Q: How does a small protein grip a surface where aromatic rings and prolines sit among polar side chains and exposed backbone? That is the problem posed by this restriction endonuclease type II-like domain-containing protein from Ktedonobacteria.

The target sequence: MSTAPFTPPTSYIEDRFFSFWQKHDIPYQLIRQYQIGPYYADFAHPESHVVIEIDGKAYHSTPEQVARDQRRQDQLEQWGWTVIRFIGSQVYRDPVRTIYRARNTIERQLYI

The starting minibinder, 81 residues long: MKKLIEKLKEILKKVKMSEEELEKEFLKEGKEYAKEKGKGKVFLVKPEDDYFLVLVLKKEIISFKLNTKTKEAEVQNRLKR

In silico complex, binder last:
Amino acid sequence: MSTAPFTPPTSYIEDRFFSFWQKHDIPYQLIRQYQIGPYYADFAHPESHVVIEIDGKAYHSTPEQVARDQRRQDQLEQWGWTVIRFIGSQVYRDPVRTIYRARNTIERQLYI
Amino acid sequence: MKKLIEKLKEILKKVKMSEEELEKEFLKEGKEYAKEKGKGKVFLVKPEDDYFLVLVLKKEIISFKLNTKTKEAEVQNRLKR
């Protein structure tokens, strides 16, 4: 099948986070699947250098995957990004808390 | 900046360079640019076919995508600090 470039699927939990972000009138626009070097961030606010990551697979990570994820985060932080990370259950159970924690992180970076 | 992009393109177009020599040239040009801008850190990564050169400078962070097949060099991100 000859097709257009395949877009990575968006998880239900990521969609939930984003819909709450929009519904609560938070005044910062997030870019989904934002590429930084070789990495794709779930969400980014580039003006503040904030990356938001939602981990949907926390229970099944191998030691190699954990190490790879840590190197990725270390690299992003070395490149000047602030990474805030949520576990999928946090987003599912209390999405309002997670969006405001992310908003607060963005505001802290913008006004320092 | 235009000069750096052109130099990176020239390096990409060189024939018969080993990966080690290519990386050395990319890092050299990144470090020279960073020195001109007031000293910064230079990173080079190659997870698959493309190189990413990342300059963390005093006033900005710049990332370049260096395509080894198309021989193109472009600014991926340029963000103020």
């Amino acid at each position: 099948m000859s097709t257009a470039p395949f877009t990575p699927p968006t998880s239900y939990i990521e969609d939930r986070f984003f819909s709450f972000w929009q519904k609560h009138d938070i005044p910062y626009q997030l870019i989904r699947q934002y590429q930084i070097g070789p990495y794709y961030a779930d969400f980014a606010h580039p003006e503040s250098h904030v990356v938001i990551e939602i981990d949907g697979k926390a229970y099944h990570s191998t030691p190699e995957q954990v190490a790879r994820d840590q190197r990725r985060q270390d690299q992003l932080e070395q490149w000047g990004w602030t990474v805030i990370r949520f576990i999928g259950s946090q987003v599912y159970r209390d999405p309002v808390r997670t969006i405001y924690r992310a908003r607060n992180t963005i505001e802290r970076q913008l006004y320092i | 900046m235009k000069k750096l992009i052109e130099k990176l393109k020239e390096i990409l177009k060189k024939v018969k360079m080993s990966e080690e020599e290519l990386e050395k040239e990319f890092l050299k040009e990144g470090k020279e640019y960073a020195k001109e801008k007031g000293k910064g850190k230079v990173f080079l990564v190659k997870p698959e076919d493309d190189y990413f050169l990342v300059l963390v400078l005093k006033k900005e962070i710049i990332s370049f995508k260096l395509n080894t097949k198309t021989k193109e060099a472009e600014v991926q991100n340029r963000l103020k600090r």

A: It has to cover greasy surface without stranding polar groups. This binder presents four strands to the site. All structures and outcomes here are computed predictions, not measurements.

Q: What's the verdict on the binder replacement L79Q?

A: Unfavourable, with much weaker predicted binding. Leu79, on strand 4, nestles against the target's Pro46, His49 and Trp81. Glutamine is probably too polar for those rings, and the variant has no reliable placement.

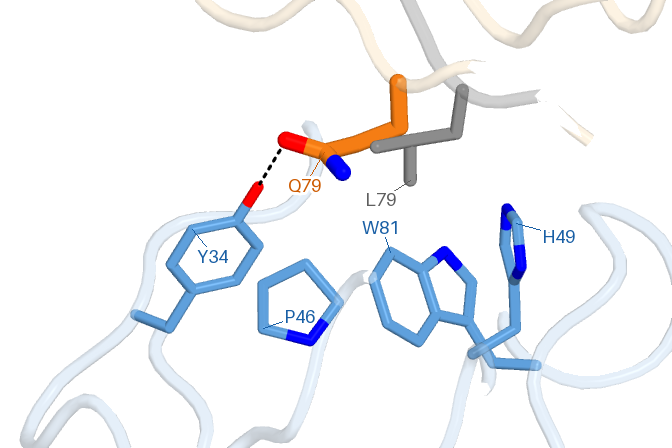
L79Q, with the old side chain gray, the new one orange, and target Pro46, His49 and Trp81 blue. These views use one predicted model apiece and draw its polar contacts as dashes; some don't hold up in repeat predictions, and the text doesn't count them.

Q: Does V54K make a better or a worse binder?

A: A far worse one, as modelled. Val54, on strand 2, rests against target Trp79. Lysine likely buries a charge there, and the docking becomes uncertain.

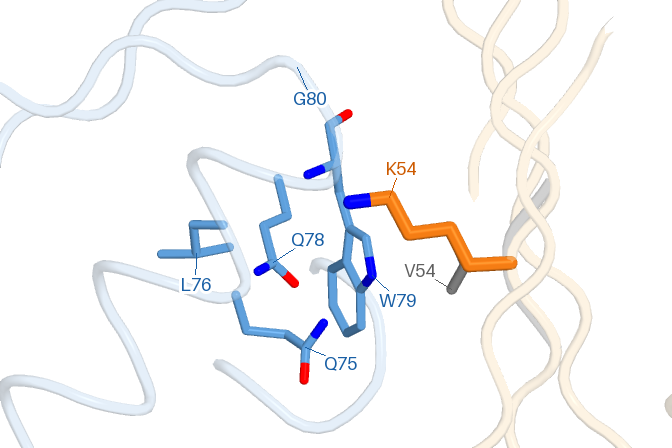
V54K overlaid on the earlier pose, near target Gln78 and Trp79.

Q: Is F52M stronger or weaker than the current lead?

A: Much weaker, by prediction. Phe52, on strand 2, covers the target's Gly37 and Pro38. No dependable complex emerges with methionine, suggesting that this loop prefers a flat ring to a flexible chain.

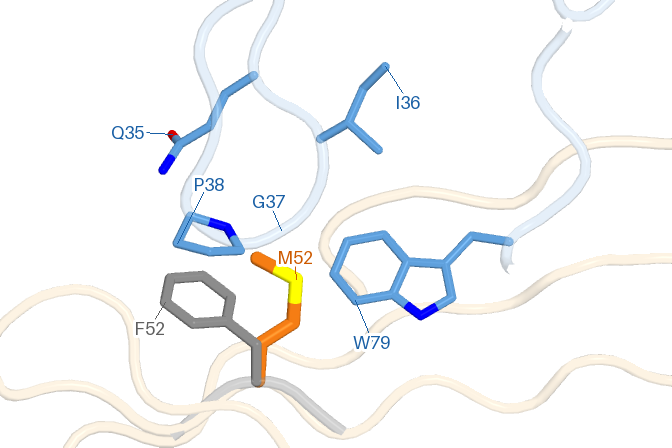
F52M overlaid on the earlier pose, near target Gly37 and Pro38.

Q: Suppose I order Q76F with N77R. Does it bind better or worse?

A: Worse; expected binding drops sharply. On strand 4, Gln76 hydrogen-bonds to the target's Gly37 backbone, and Asn77 to target Tyr34. The variant cannot be placed with confidence, and either replacement could be responsible.

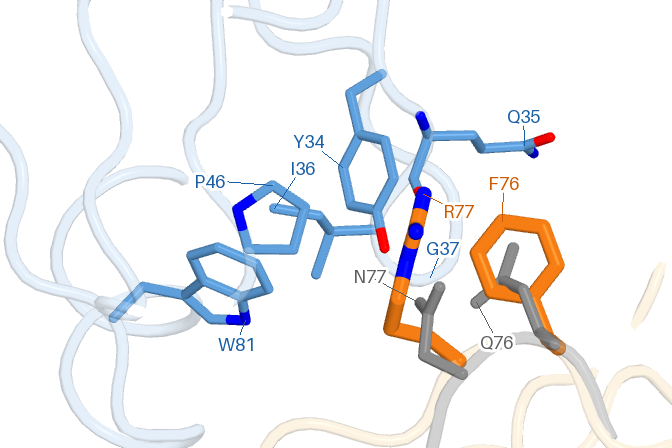
Q76F and N77R overlaid on the earlier pose, near target Tyr34 and Gly37.

Q: F43H: keep or toss?

A: Toss; predicted binding worsens. Phe43, on strand 1, leans on Gln78 and Trp79 in a target helix. Histidine leaves the pose uncertain, perhaps because a smaller, more polar ring covers them poorly.

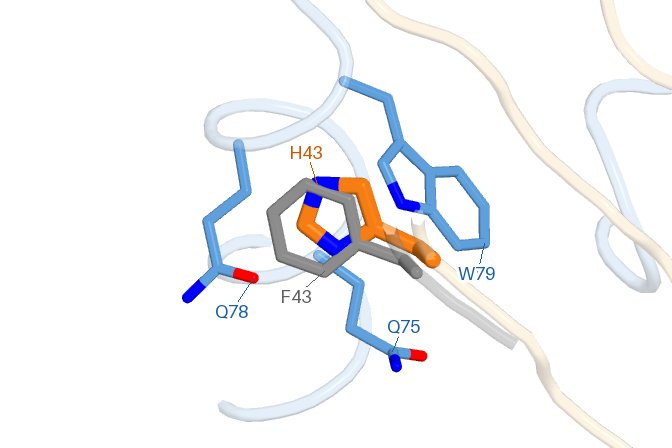
F43H beside target Gln78 and Trp79.

Q: What's the verdict on P47A?

A: Favourable: modelled binding improves, making this the current lead. Pro47, on strand 1, sits against target Pro38, which alanine only grazes. The contacts don't explain the gain, though removing proline may relax the strand.

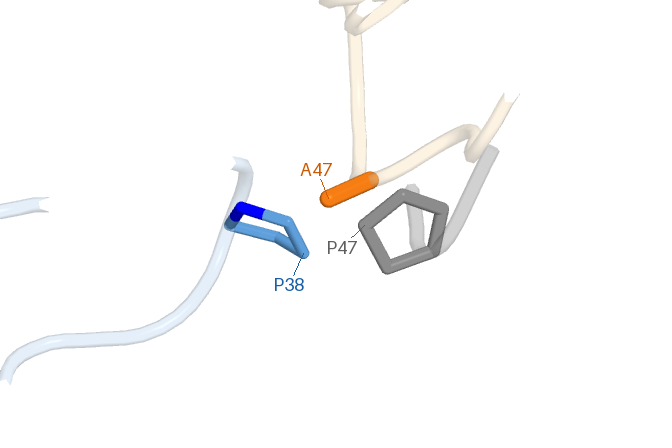
P47A beside target Pro38.

Q: With Ala47 carried forward, do N77R and L79R together make a better or a worse binder?

A: A much worse one, by prediction. Asn77's bond to target Tyr34 and Leu79's nonpolar contacts give way to an unsettled pose. Two long, charged side chains may be hard to accommodate among the target's rings.

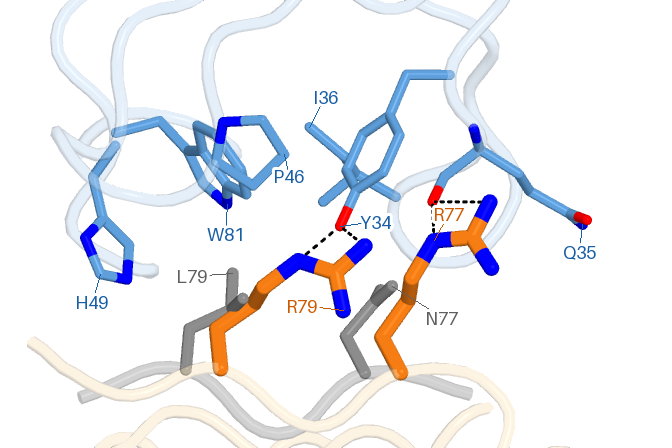
N77R and L79R near target Tyr34, His49 and Trp81.

Q: Is L79R alone stronger or weaker than the current lead?

A: Weaker, as computed. Arginine still meets target His49 and hydrogen-bonds to the target's Gly80 backbone, but gives up Pro46 and Trp81. Binder Gln76 gains contact with target Gln35, while binder Asn77 loses its bond to target Tyr34. The new contacts apparently don't repay the losses.

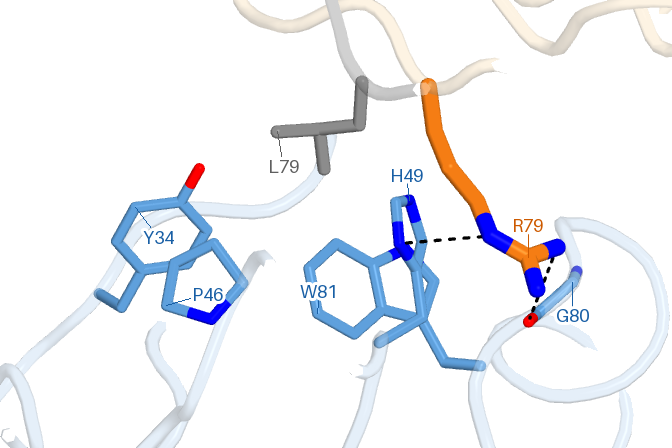
L79R near target Pro46, His49, Gly80 and Trp81.

Q: If I order Q76F by itself, should I expect better or worse binding?

A: Expect much worse. Phenylalanine's side chain cannot reproduce glutamine's hydrogen bond to the target's Gly37 backbone, which may be why no clear binding mode appears.

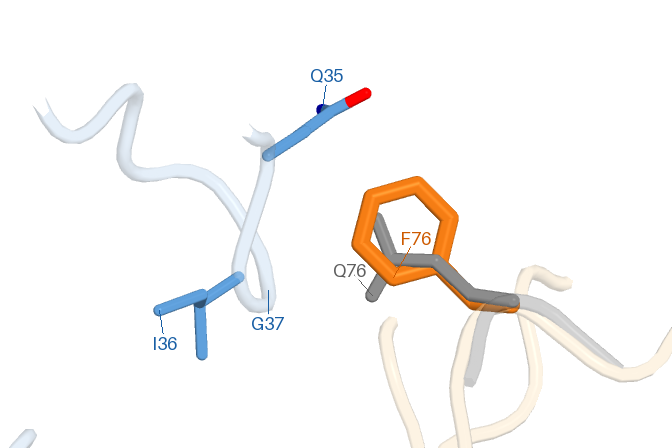
Q76F overlaid on the earlier pose, near target Gln35, Ile36 and Gly37.

Q: Q76K: keep or toss?

A: Toss; predicted binding falls steeply. Lysine can donate hydrogen bonds, yet yields no trustworthy pose. The bond to target Gly37 may depend on reach and neutrality too.

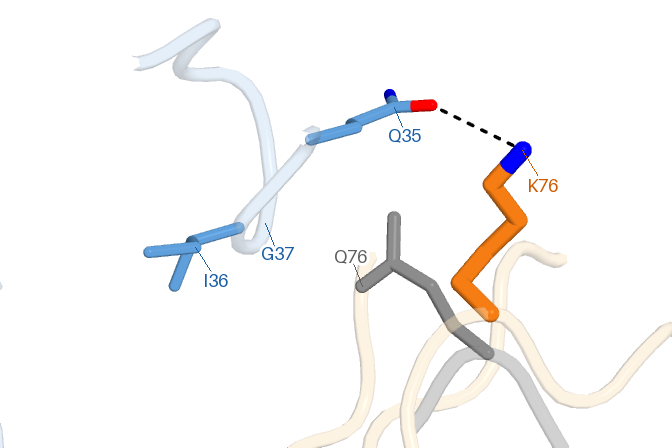
Q76K near target Gln35, Ile36 and Gly37.

Q: What's the verdict on F52W?

A: Neutral. Computed binding is about unchanged, so Phe52 stays. Tryptophan covers the same target Gly37 and Pro38, while binder Val45 loses contact with that proline. The larger ring seems tolerated without adding anything.

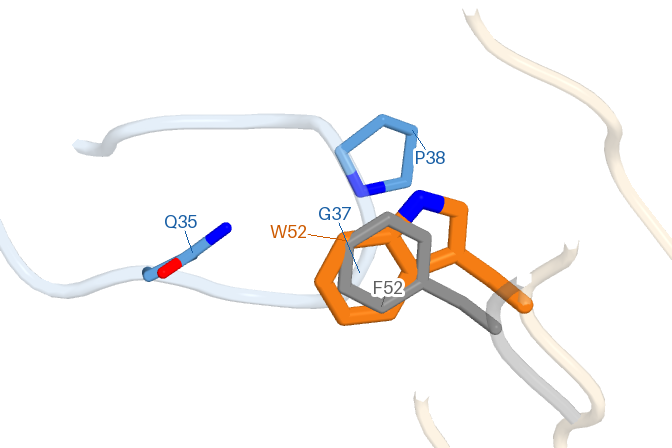
F52W beside target Gly37 and Pro38.

Q: Does F43W with I61M make a better or a worse binder?

A: A far better one in the prediction, and it becomes the current lead. Trp43 keeps phenylalanine's contacts with target Gln78 and Trp79 and adds a hydrogen bond to Gln78. On strand 3, Ile61 skims the target's His49, Trp79 and Gly80; Met61 just as lightly skims its Ile36, His49, Trp79 and Trp81. A broader ring and a more adaptable chain could both help, but neither is isolated.

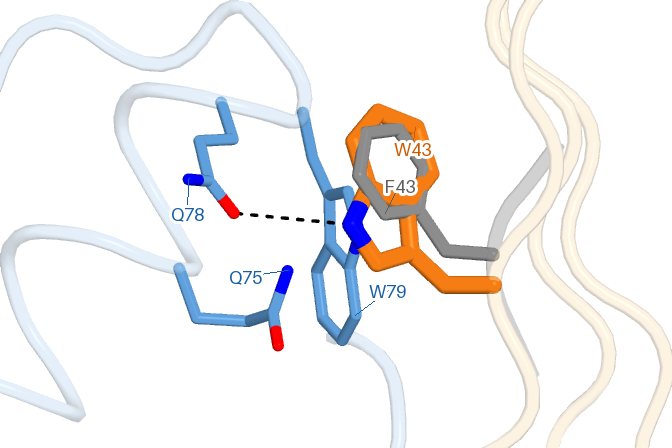
F43W beside target Gln75, Gln78 and Trp79.

Q: On this background, is F52M stronger or weaker than the current lead?

A: Much weaker again, as modelled. Without the ring over target Gly37 and Pro38, the docking is unreliable despite the gains elsewhere.

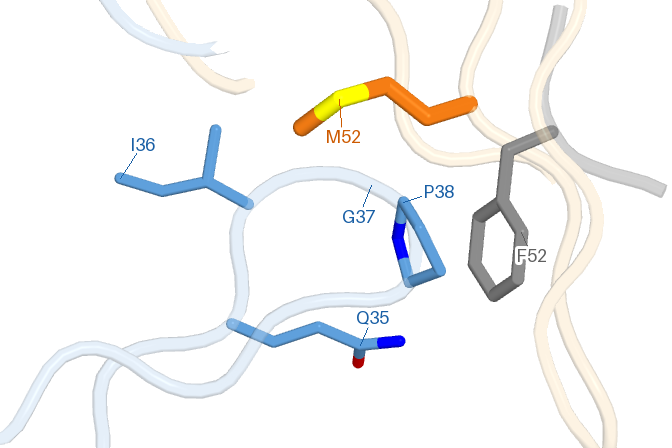
F52M beside target Gly37 and Pro38.

Q: I'm considering ordering N77H. Does it bind better or worse?

A: Better; predicted binding improves, and His77 joins the current lead. Asparagine's bond to target Tyr34 disappears, and histidine only brushes the target's Tyr34, Gln35, Ile36 and Trp81. Binder Met61 now settles against target His49, Gly80 and Trp81, although binder Trp43 loses its hydrogen bond. The benefit may therefore be indirect.

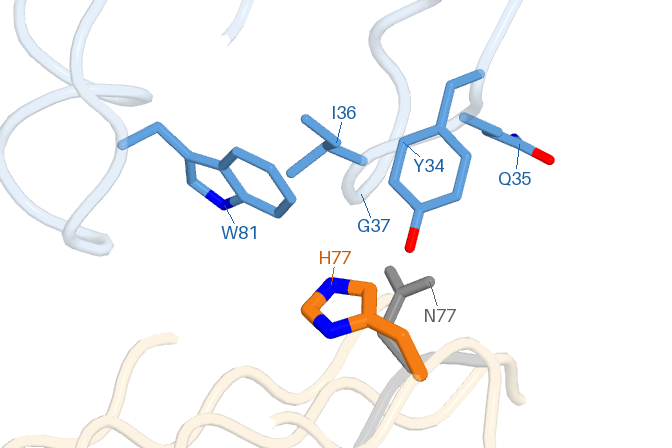
N77H near target Tyr34, Gln35, Ile36 and Trp81.

Q: F52Y: keep or toss?

A: Either; expected binding is similar, and Phe52 stays. Tyrosine still covers target Gly37 and Pro38 and adds a hydrogen bond to target Gln35. That bond may merely replace one with water.

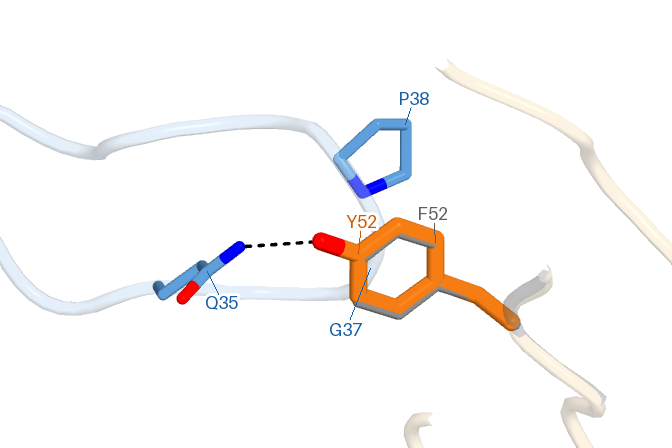
F52Y beside target Gln35, Gly37 and Pro38.

Q: What's the verdict on V54I with Q76Y?

A: Unfavourable, with far weaker computed binding. Ile54 retains contact with target Trp79. Tyr76 keeps the contact with target Gln35 and the bond to the Gly37 backbone, but loses Ile36. Binder His77 gains hydrogen bonds to target Tyr34 and Gln35, yet binder Met61 leaves target Gly80, and the backbone of binder Lys80 releases target His49. Added bulk may shift the sheet, though the blame can't be divided.

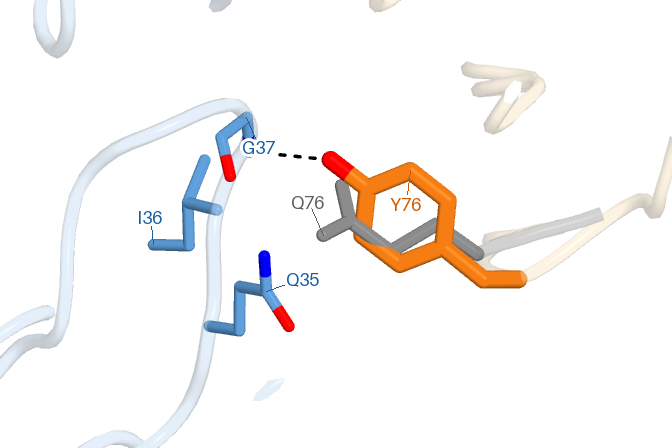
Q76Y near target Gln35, Ile36 and Gly37.

Q: Does F52N make a better or a worse binder?

A: A far worse one, by prediction. Small, polar asparagine probably cannot cover target Gly37 and Pro38 as phenylalanine does, and no convincing complex results.

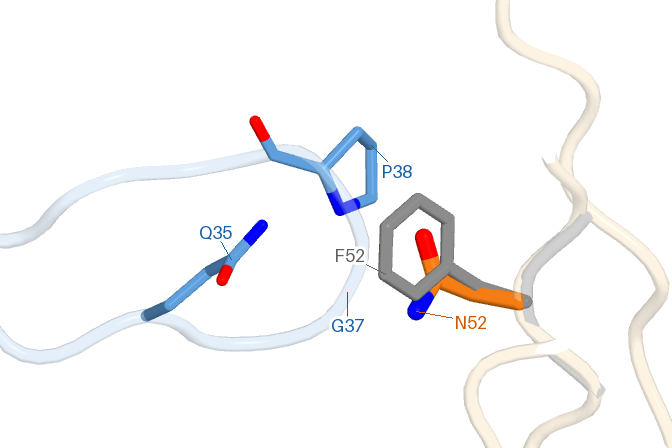
F52N overlaid on the earlier pose, near target Gly37 and Pro38.

Q: Is H77L stronger or weaker than the current lead?

A: Neither; it is modelled about on par, so His77 stays. Leucine presses on target Tyr34 and Ile36, which histidine only brushes. Binder Trp43 regains its bond to target Gln78, binder Met61 trades target Gly80 for Trp79, and binder Gln76 loses target Ile36. These changes seem to cancel.

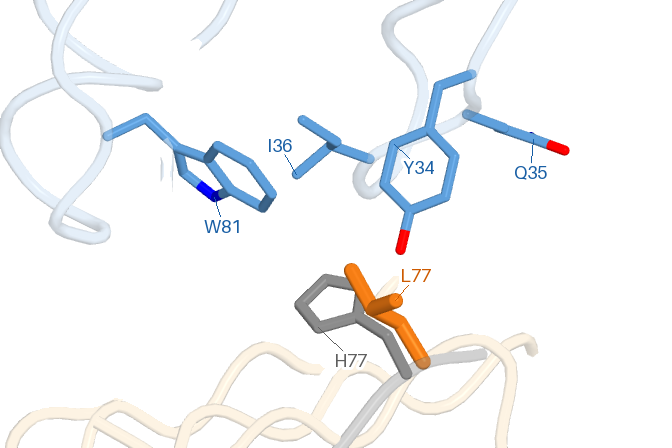
H77L near target Tyr34 and Ile36.

Q: K65M: keep or toss?

A: Either; predicted binding is essentially unaffected, and Lys65 stays. Both side chains, on strand 3, scarcely reach target Gln35, suggesting a peripheral position.

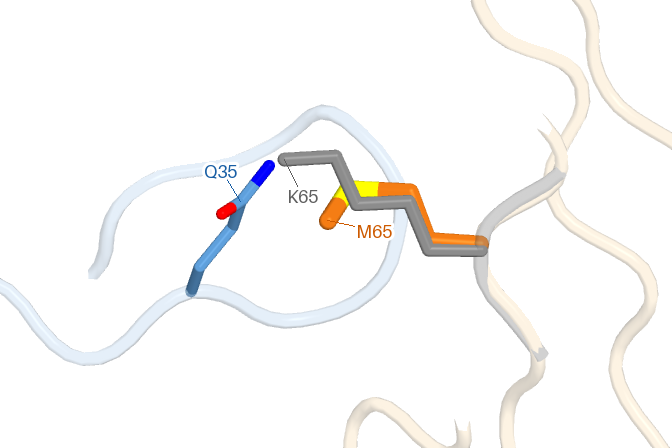
K65M near target Gln35.

Q: Which design comes out best overall?

A: The one carrying F43W, P47A, I61M and N77H, which is predicted to bind far better than the start, with a confidently modelled interface.

Its sequence: MKKLIEKLKEILKKVKMSEEELEKEFLKEGKEYAKEKGKGKVWLVKAEDDYFLVLVLKKEMISFKLNTKTKEAEVQHRLKR

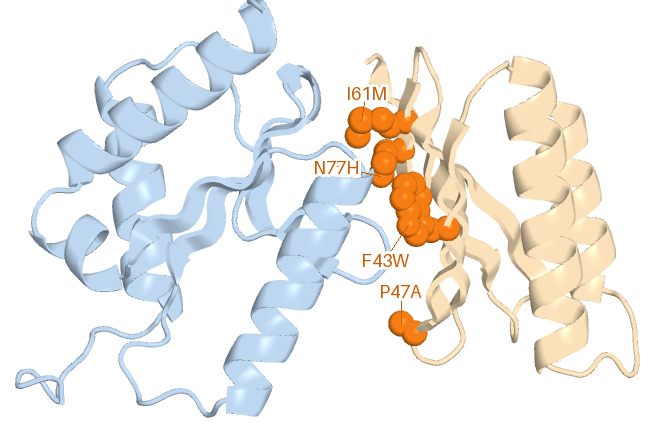
The whole final complex, with the target pale blue, the binder pale orange, and side chains that differ from the start as orange spheres.

Q: What does this target want from a binder?

A: The predictions favour a nonpolar sheet face with a few hydrogen bonds. The binder's Trp43, Val45, Val54 and Val56 gather around target Trp79, while its Met61 and Leu79 meet target His49 and Trp81. Tryptophan at 43 and methionine at 61 are supported as a pair. Binder position 52 needs an aromatic ring over target Gly37 and Pro38, with phenylalanine, tyrosine and tryptophan comparable.

On the polar side, they favour keeping binder Gln76 bonded to the target's Gly37 backbone, and the binder's Lys80 backbone bonded to target His49. Alanine is preferred to proline at binder position 47, and histidine or leucine suits 77. They disfavour lysine at 54, glutamine or arginine at 79, histidine at 43, phenylalanine or lysine at 76, and losing the ring at 52. An extra hydrogen bond alone is no promise of stronger predicted binding.